# Minibinder variants against a bacterial lipoyl-binding domain-containing protein

The target is a bacterial lipoyl-binding domain-containing protein, possibly a single domain of it: MQREVIIPRLGSSDESDEVRILRWLKEPGAQVTKGDGLLEVETDKVNVEIEAPDDGRLMEIKAQAGDTVKFSAVVAIIEKGG

The starting minibinder is: SSGLSPGERERRERERQRELAKYAELFDIVMKFEKDGAPRAKAEALLNIFKKLAKISDKDDYEFEFYTRNGIKLMKSVLADIREKEAQ

Predicted starting complex, target first:
Amino acid sequence: MQREVIIPRLGSSDESDEVRILRWLKEPGAQVTKGDGLLEVETDKVNVEIEAPDDGRLMEIKAQAGDTVKFSAVVAIIEKGG
Amino acid sequence: SSGLSPGERERRERERQRELAKYAELFDIVMKFEKDGAPRAKAEALLNIFKKLAKISDKDDYEFEFYTRNGIKLMKSVLADIREKEAQ
């Protein structure tokens, strides 16, 4: 079973729809627990940490540090253990 | 999902998005305070608002949890900075 990691909207309606990924805090394949920091993103105001939405294994990293992505983009998949 | 018509799911999602927009609006103020600083009383009030939201929000909804957890975290940082400056 899979859970998508997304970047929530970070800003007012007039702000850019994009954020920069600063760094990943977990390696691909790492086990994570809901609430663990997964990545840090840069906004025009502050850096914000994106947390694991569920327990599982961090898989399918879809964006790398230095990339700019739109908010609500899927940046990784968490594979939930059965 | 099960037991809800397509129209009911859409209506509930619109209501969810309206509520998320309120959290996002408050979070924009958090980010502004972190960048620019804030009067102590306003920072304390905003921290207390997020603490209340964290108690009543759907903790199984990732986006609500994101705003409340990070709102509290960042506002505590803002207040720590204010207290540090006041001690100088």

All structures and outcomes here are computed predictions, and none has been checked by experiment.

## K32→D + N70→S

What happens when the binder takes aspartate at 32 in helix 1 and serine at 70 in helix 3?

The variant scores far above the starting design and becomes the parent. Binder K32 only grazes target K45, whereas D32 rests against it and forms a salt bridge. S70 gives up the faint contacts of N70 with target V48, E49 and E51. Replacing repulsion with attraction plausibly helps, though neither mutation is tested alone.

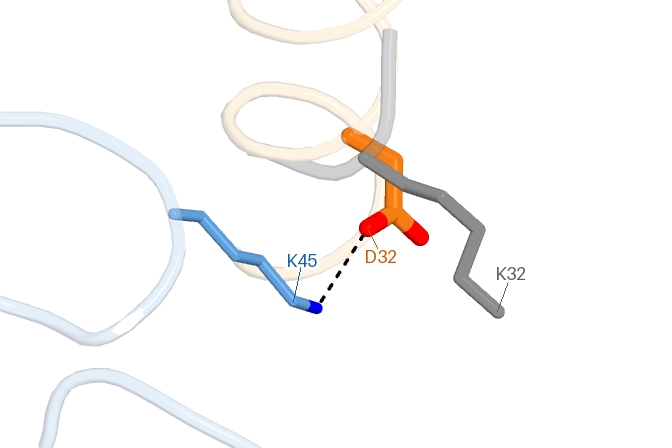
K32→D beside target K45, with the old side chain gray, the new one orange and target residues blue. Each close-up shows one of several predicted models, with close polar atoms joined by dashes; the description keeps to bonds found in a majority of the models.

## F27→Y

How does a hydroxyl on the ring of binder F27, in helix 1, affect the design?

The modelled interface deteriorates sharply, and the parent is kept. F27 lies against target L10, while the tyrosine variant cannot be placed reliably. A polar group may be costly beside this hydrophobic side chain.

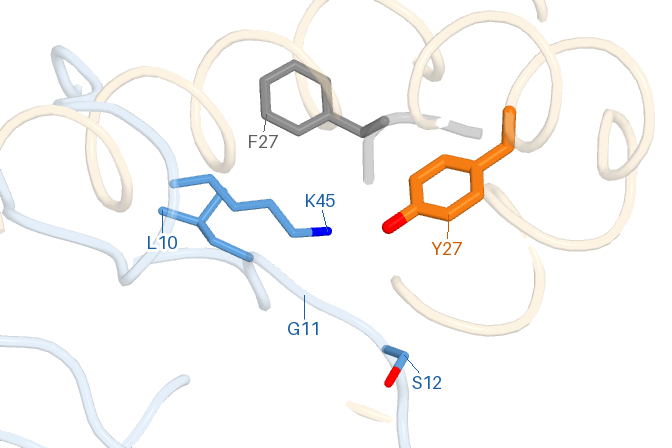
F27→Y overlaid on the parent's pose, with target L10, G11, S12 and K45.

## K35→Y

What follows from replacing the lysine at binder position 35, in helix 1, with tyrosine?

This variant is expected to be a weaker binder, so K35 stays. The lysine leans on target K45, but the tyrosine finds no lasting partner, and binder E34 loses contact with target V46. A flexible chain may fit here better than a rigid ring, despite the like charges.

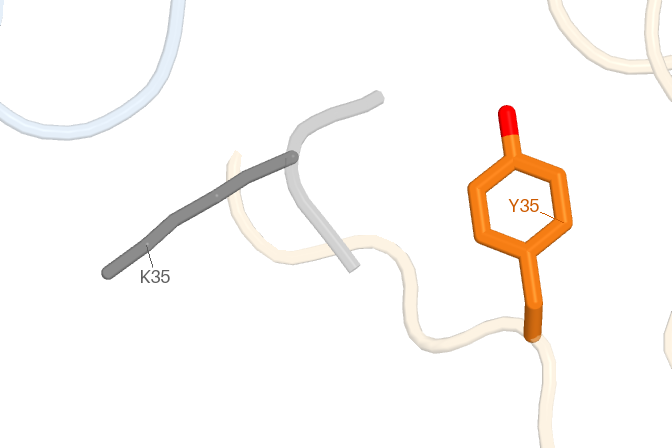
K35→Y with the parent overlaid on the new pose and no target residue near enough to draw.

## M31→R + E65→F

How does the binder fare with arginine at 31 in helix 1 and phenylalanine at 65 in helix 3?

It scores far below the parent and is set aside. In the parent, M31 nestles among target L10, K45 and V46, and E65 forms a salt bridge with target K34. The variant has no dependable pose. Arginine would bring positive charge to a largely nonpolar spot beside target K45, and phenylalanine cannot keep the bridge, so either could be responsible.

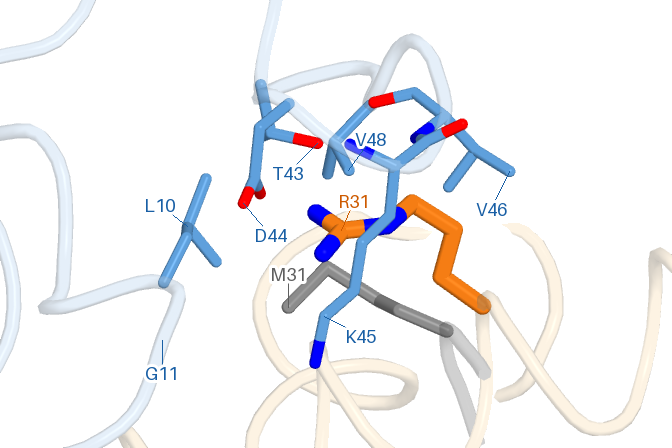
M31→R overlaid on the parent's pose, near target L10, K45, V46 and V48.

## Y62→L + R69→Q

What do leucine at 62 and glutamine at 69 do in the binder's helix 3?

Predicted binding is much weaker, and neither is kept. The parent's Y62 lies against target P8 and P53 and hydrogen-bonds to the backbone of target E51, whose side chain pairs with binder R69. The variant's placement is uncertain, but losing the ring, its hydroxyl or the charge could each matter.

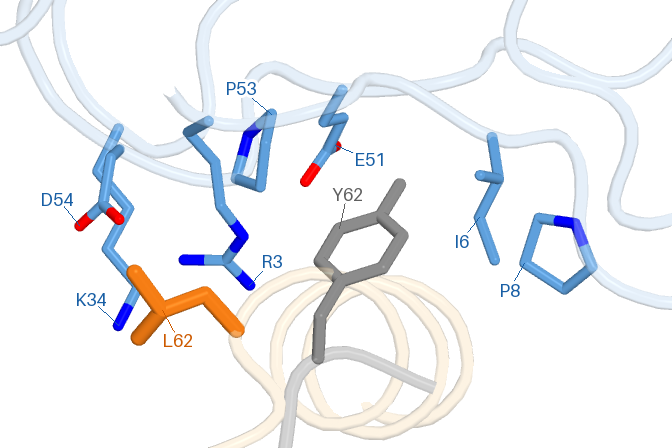
Y62→L overlaid on the parent's pose, near target I6, P8, E51 and P53.

## D28→S

What changes when binder D28, in helix 1, becomes a neutral serine?

The variant scores about level with the parent, which is retained. D28 touches target G11 and forms a salt bridge with target K45, but also sits near the target's negative E15. S28 keeps the G11 contact and hydrogen-bonds to K45, while binder M31 gains contact with target T43. Relief from repulsion may offset the lost bridge.

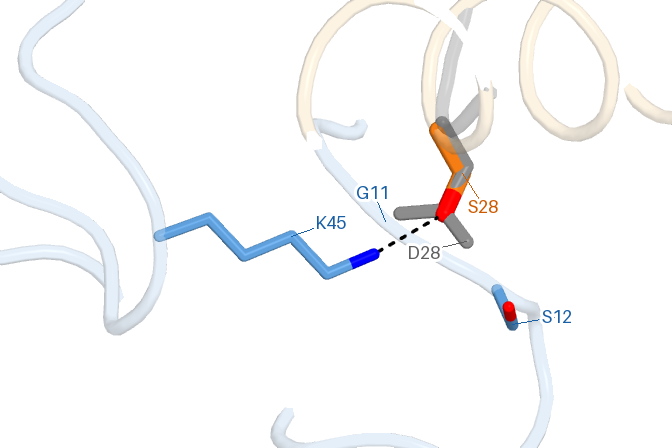
D28→S with target G11, S12 and K45.

## D28→E + K73→S

What comes of a longer acid at binder position 28 together with serine at 73 in helix 3?

The modelled interface deteriorates greatly, so the parent stands. There, D28 pairs with target K45 and K73 with target E51; the variant yields no trustworthy arrangement. Serine cannot supply the charge that E51 attracts, a possible cause, although the longer acid may also contribute.

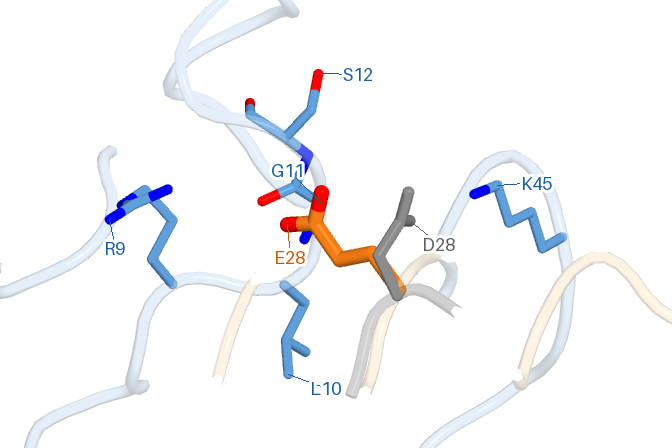
D28→E overlaid on the parent's pose, near target G11, S12 and K45.

## F66→L

How does leucine compare with phenylalanine at binder position 66 in helix 3?

It scores far lower, and F66 stays. The ring covers a hydrophobic patch made of target P8, L10, V48 and I50, and with leucine no convincing pose emerges. Being nonpolar is apparently insufficient: the patch probably needs the ring's size and flat shape.

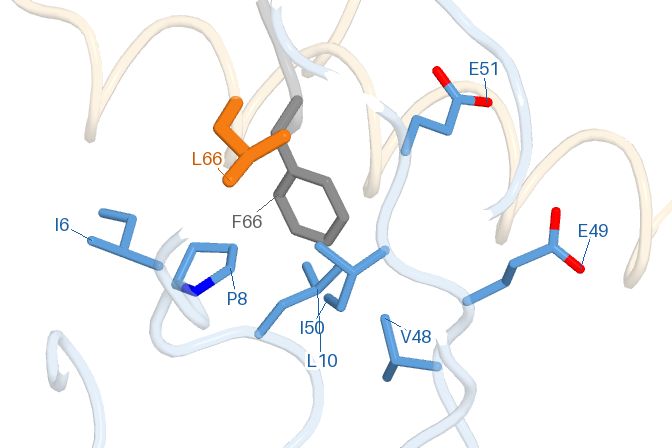
F66→L among target P8, L10, V48 and I50.

## E34→K

What is the effect of reversing the charge at binder position 34 in helix 1?

The variant is expected to be a stronger binder and becomes the parent. Both side chains rest on target V46, and binder F27 now also reaches target V48. Lysine forms no new salt bridge, so the contacts explain little, though helix 1 may settle more snugly.

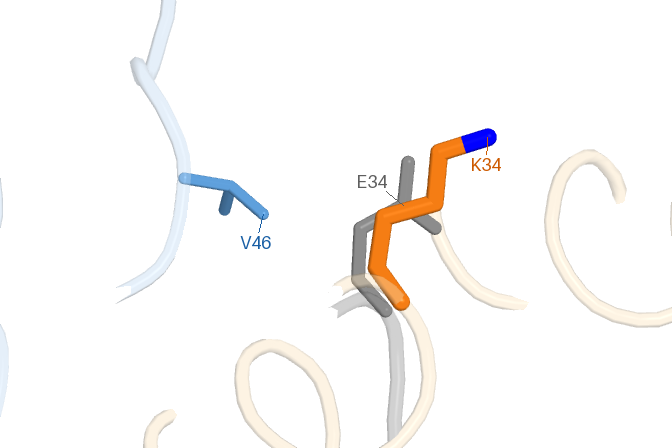
Binder E34→K beside target V46.

## A24→L + D28→E

What happens when the binder's helix 1 carries both leucine at 24 and glutamate at 28?

Predicted binding is essentially unchanged, and the parent is kept. A24 only brushes target R9, while L24 lies along target R9 through S12. E28 trades the salt bridge to target K45 for hydrogen bonds with S12. Meanwhile binder F27, M31 and Y67 lose contact with target V48, L10 and P8, respectively, so gains and losses seem to cancel.

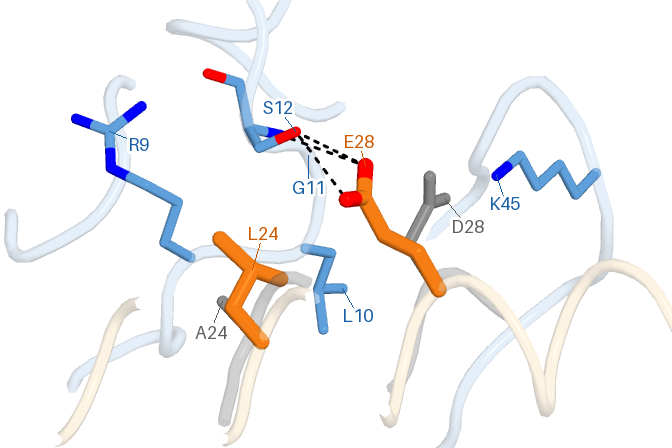
A24→L + D28→E with target R9, L10, G11, S12 and K45.

## D28→Y + K59→Q

How does the binder respond to tyrosine at 28 and glutamine at loop position 59?

It scores below the parent, and both mutations are dropped. Y28 touches target G11, S12 and K45 and hydrogen-bonds to target E15, but lacks the aspartate's salt bridge. Position 59 hardly reaches target K34 with either residue. Binder Y62 loses target P8, and binder E65 its bridge to target K34, suggesting that the new contacts come at a cost to helix 3.

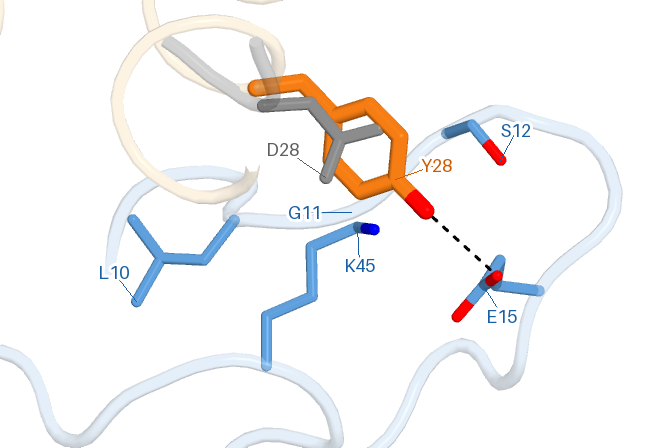
D28→Y near target G11, S12, E15 and K45.

## F66→D

What does aspartate do in place of binder F66?

The variant is expected to be a far weaker binder and is not kept. No reliable pose replaces the one in which F66 covers target P8, L10, V48 and I50. A short acid would probably leave this patch unfilled while burying a charge without a partner.

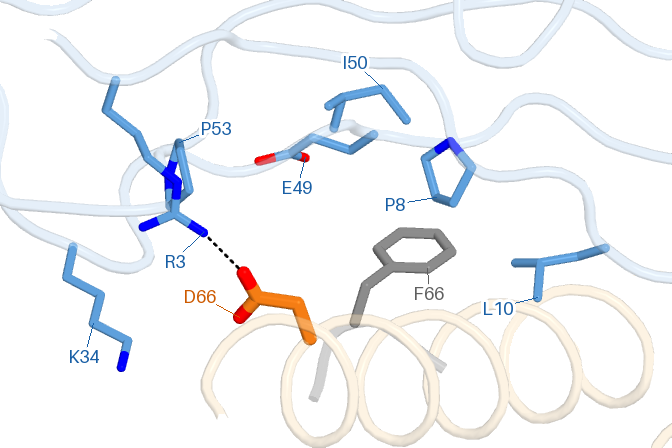
F66→D with target residues including P8, L10, E49 and I50.

## D28→E + F66→W

How does glutamate at binder position 28 combine with tryptophan at 66?

The pair scores far below the parent, which stays. W66 covers the same target residues as F66 and adds a hydrogen bond to the backbone of target E49. E28 keeps the bridge to target K45 and exchanges contact with target G11 for hydrogen bonds to S12. Binder Y62 loses target P8, but the contacts hardly explain so large a drop. The bulkier ring may fit poorly, though its effect is not isolated.

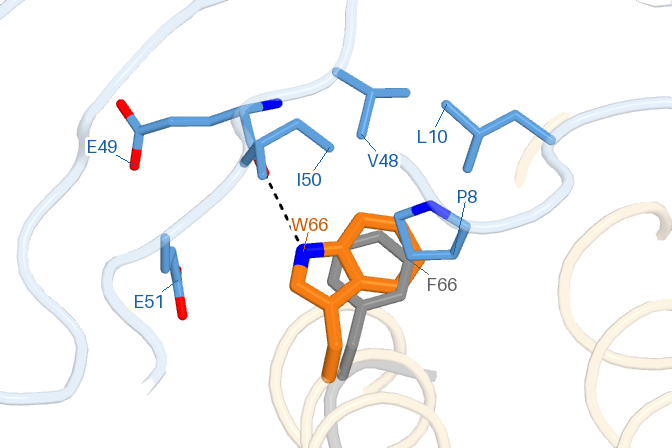
F66→W against target P8, L10, V48, E49, I50 and E51.

## M31→D

What results from placing an acid at binder position 31, close to target K45?

The modelled interface deteriorates severely, so M31 is retained. Methionine spans target L10, K45 and V46, whereas the aspartate variant finds no well-defined position. This spot appears to need nonpolar reach more than a charge opposite to that of K45.

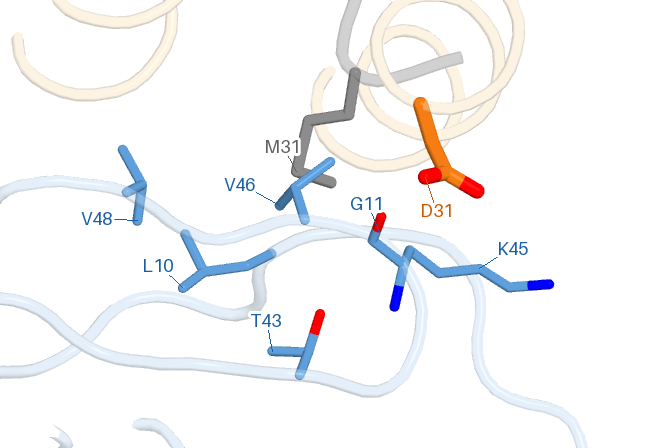
M31→D near target L10, K45, V46 and V48.

## K73→V

How does valine at binder position 73 compare with lysine?

It scores far below the parent and is discarded. K73 forms salt bridges with target E49 and E51, and with valine the binder's placement becomes uncertain. This single mutation suggests that a long, positive side chain matters here, which also fits the earlier variant containing K73→S.

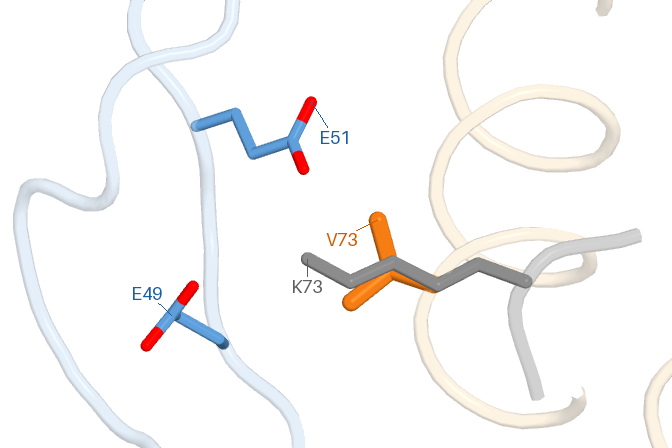
K73→V with target E49 and E51.

## F66→Y + R69→E

What follows when the binder's helix 3 takes tyrosine at 66 and glutamate at 69?

Much weaker binding is predicted, and the parent remains. Its F66 sits on the hydrophobic patch and its R69 pairs with target E51, but the variant gives no credible pose. A buried hydroxyl, an acid facing E51, or both could be the cause.

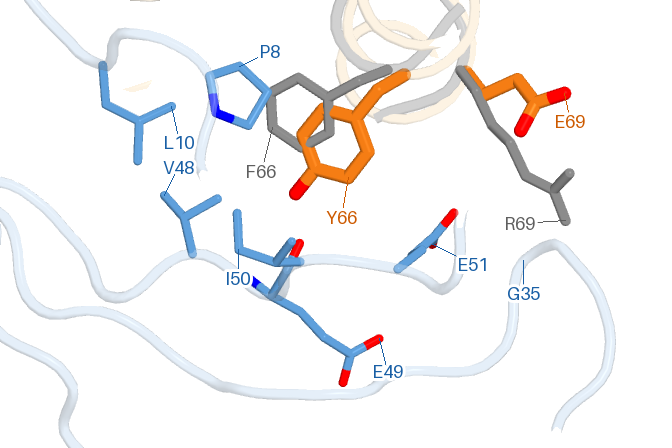
F66→Y + R69→E overlaid on the parent's pose, near target P8, L10, V48, I50 and E51.

## E65→W

What happens when binder E65 gives way to tryptophan?

The modelled interface improves, and this variant becomes the parent. The salt bridge to target K34 disappears, but W65 lies across target K34, G35 and E51. Binder R69 now also presses against E51, while binder K73 loses its bridge to target E49. Broad packing seems to outweigh the lost charge pairs.

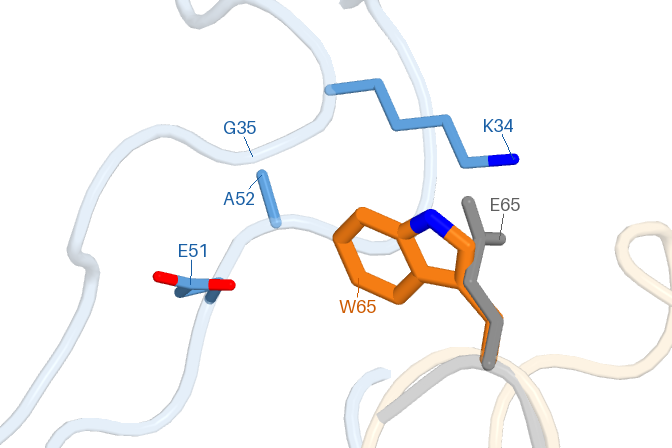
E65→W with target K34, G35, E51 and A52.

## E25→D

What is the effect of shortening the acid at binder position 25 in helix 1?

The variant scores about the same as the parent, so E25 stays. Neither side chain makes lasting contact with the target, which probably explains the indifference.

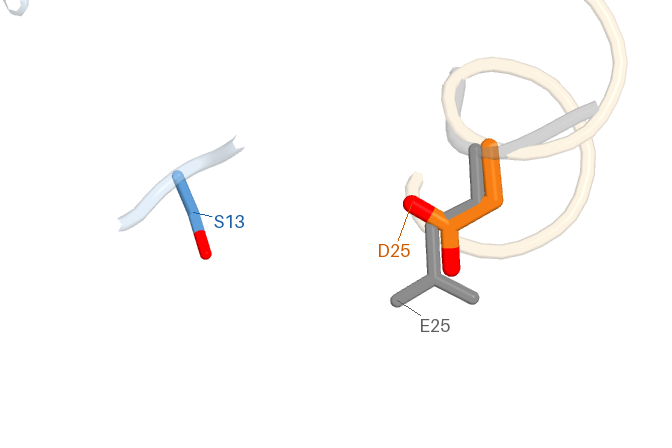
E25→D with target S13.

## M31→W

How does the binder fare with tryptophan at 31?

It is expected to bind far more weakly, and the parent is kept. W31 still touches target K45 and V46, adds V48, and hydrogen-bonds to the backbone of L10 instead of packing against that residue. Binder A24 and D28 gain contacts with target G11 and S12, respectively. However, binder F27 loses target L10 and V48, and binder D32 no longer rests on K45. The large ring seems to displace its neighbors.

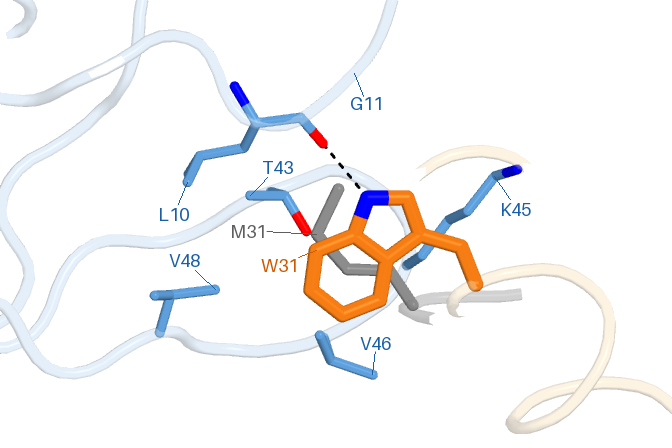
M31→W among target L10, K45, V46 and V48.

## What this target wants from a binder

The best design carries K32→D + E34→K + E65→W + N70→S, scores far above the start and has a confidently predicted interface: SSGLSPGERERRERERQRELAKYAELFDIVMDFKKDGAPRAKAEALLNIFKKLAKISDKDDYEFWFYTRSGIKLMKSVLADIREKEAQ

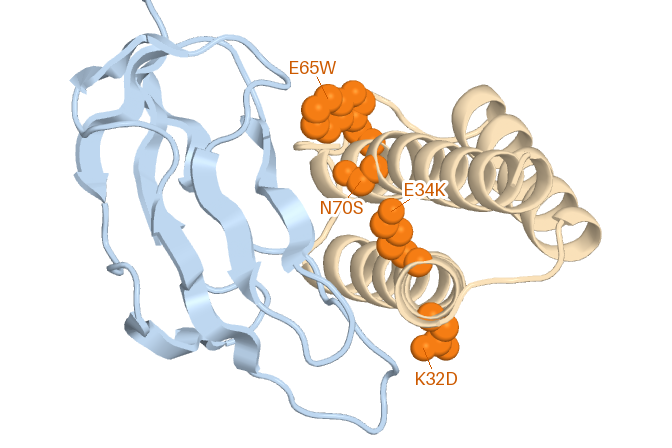
The final complex, with the target pale blue, the binder pale orange and side chains that differ from the start as orange spheres.

The predictions favor a closely fitted nonpolar center: binder F66 on target P8, L10, V48 and I50, binder F27 on L10 and V48, and binder M31 on L10, K45 and V46. Nearby, they favor aromatic residues, with binder W65 over target K34, G35 and E51, and probably binder Y62 against target I6, P8 and P53.

Around this center they favor complementary charges. Binder D32 and D28 face target K45, while binder R69 and K73 face target E51, although the evidence for D32, Y62 and R69 comes from paired mutations. Lysine is preferred over glutamate at binder position 34 and over tyrosine at 35, whereas 28 accepts serine and 25 either acid.

The changes to avoid are added polarity or altered size at binder positions 27, 31 and 66, and loss of the lysine at 73. Extra hydrogen bonds bring no predicted gain in variants that also lose central packing.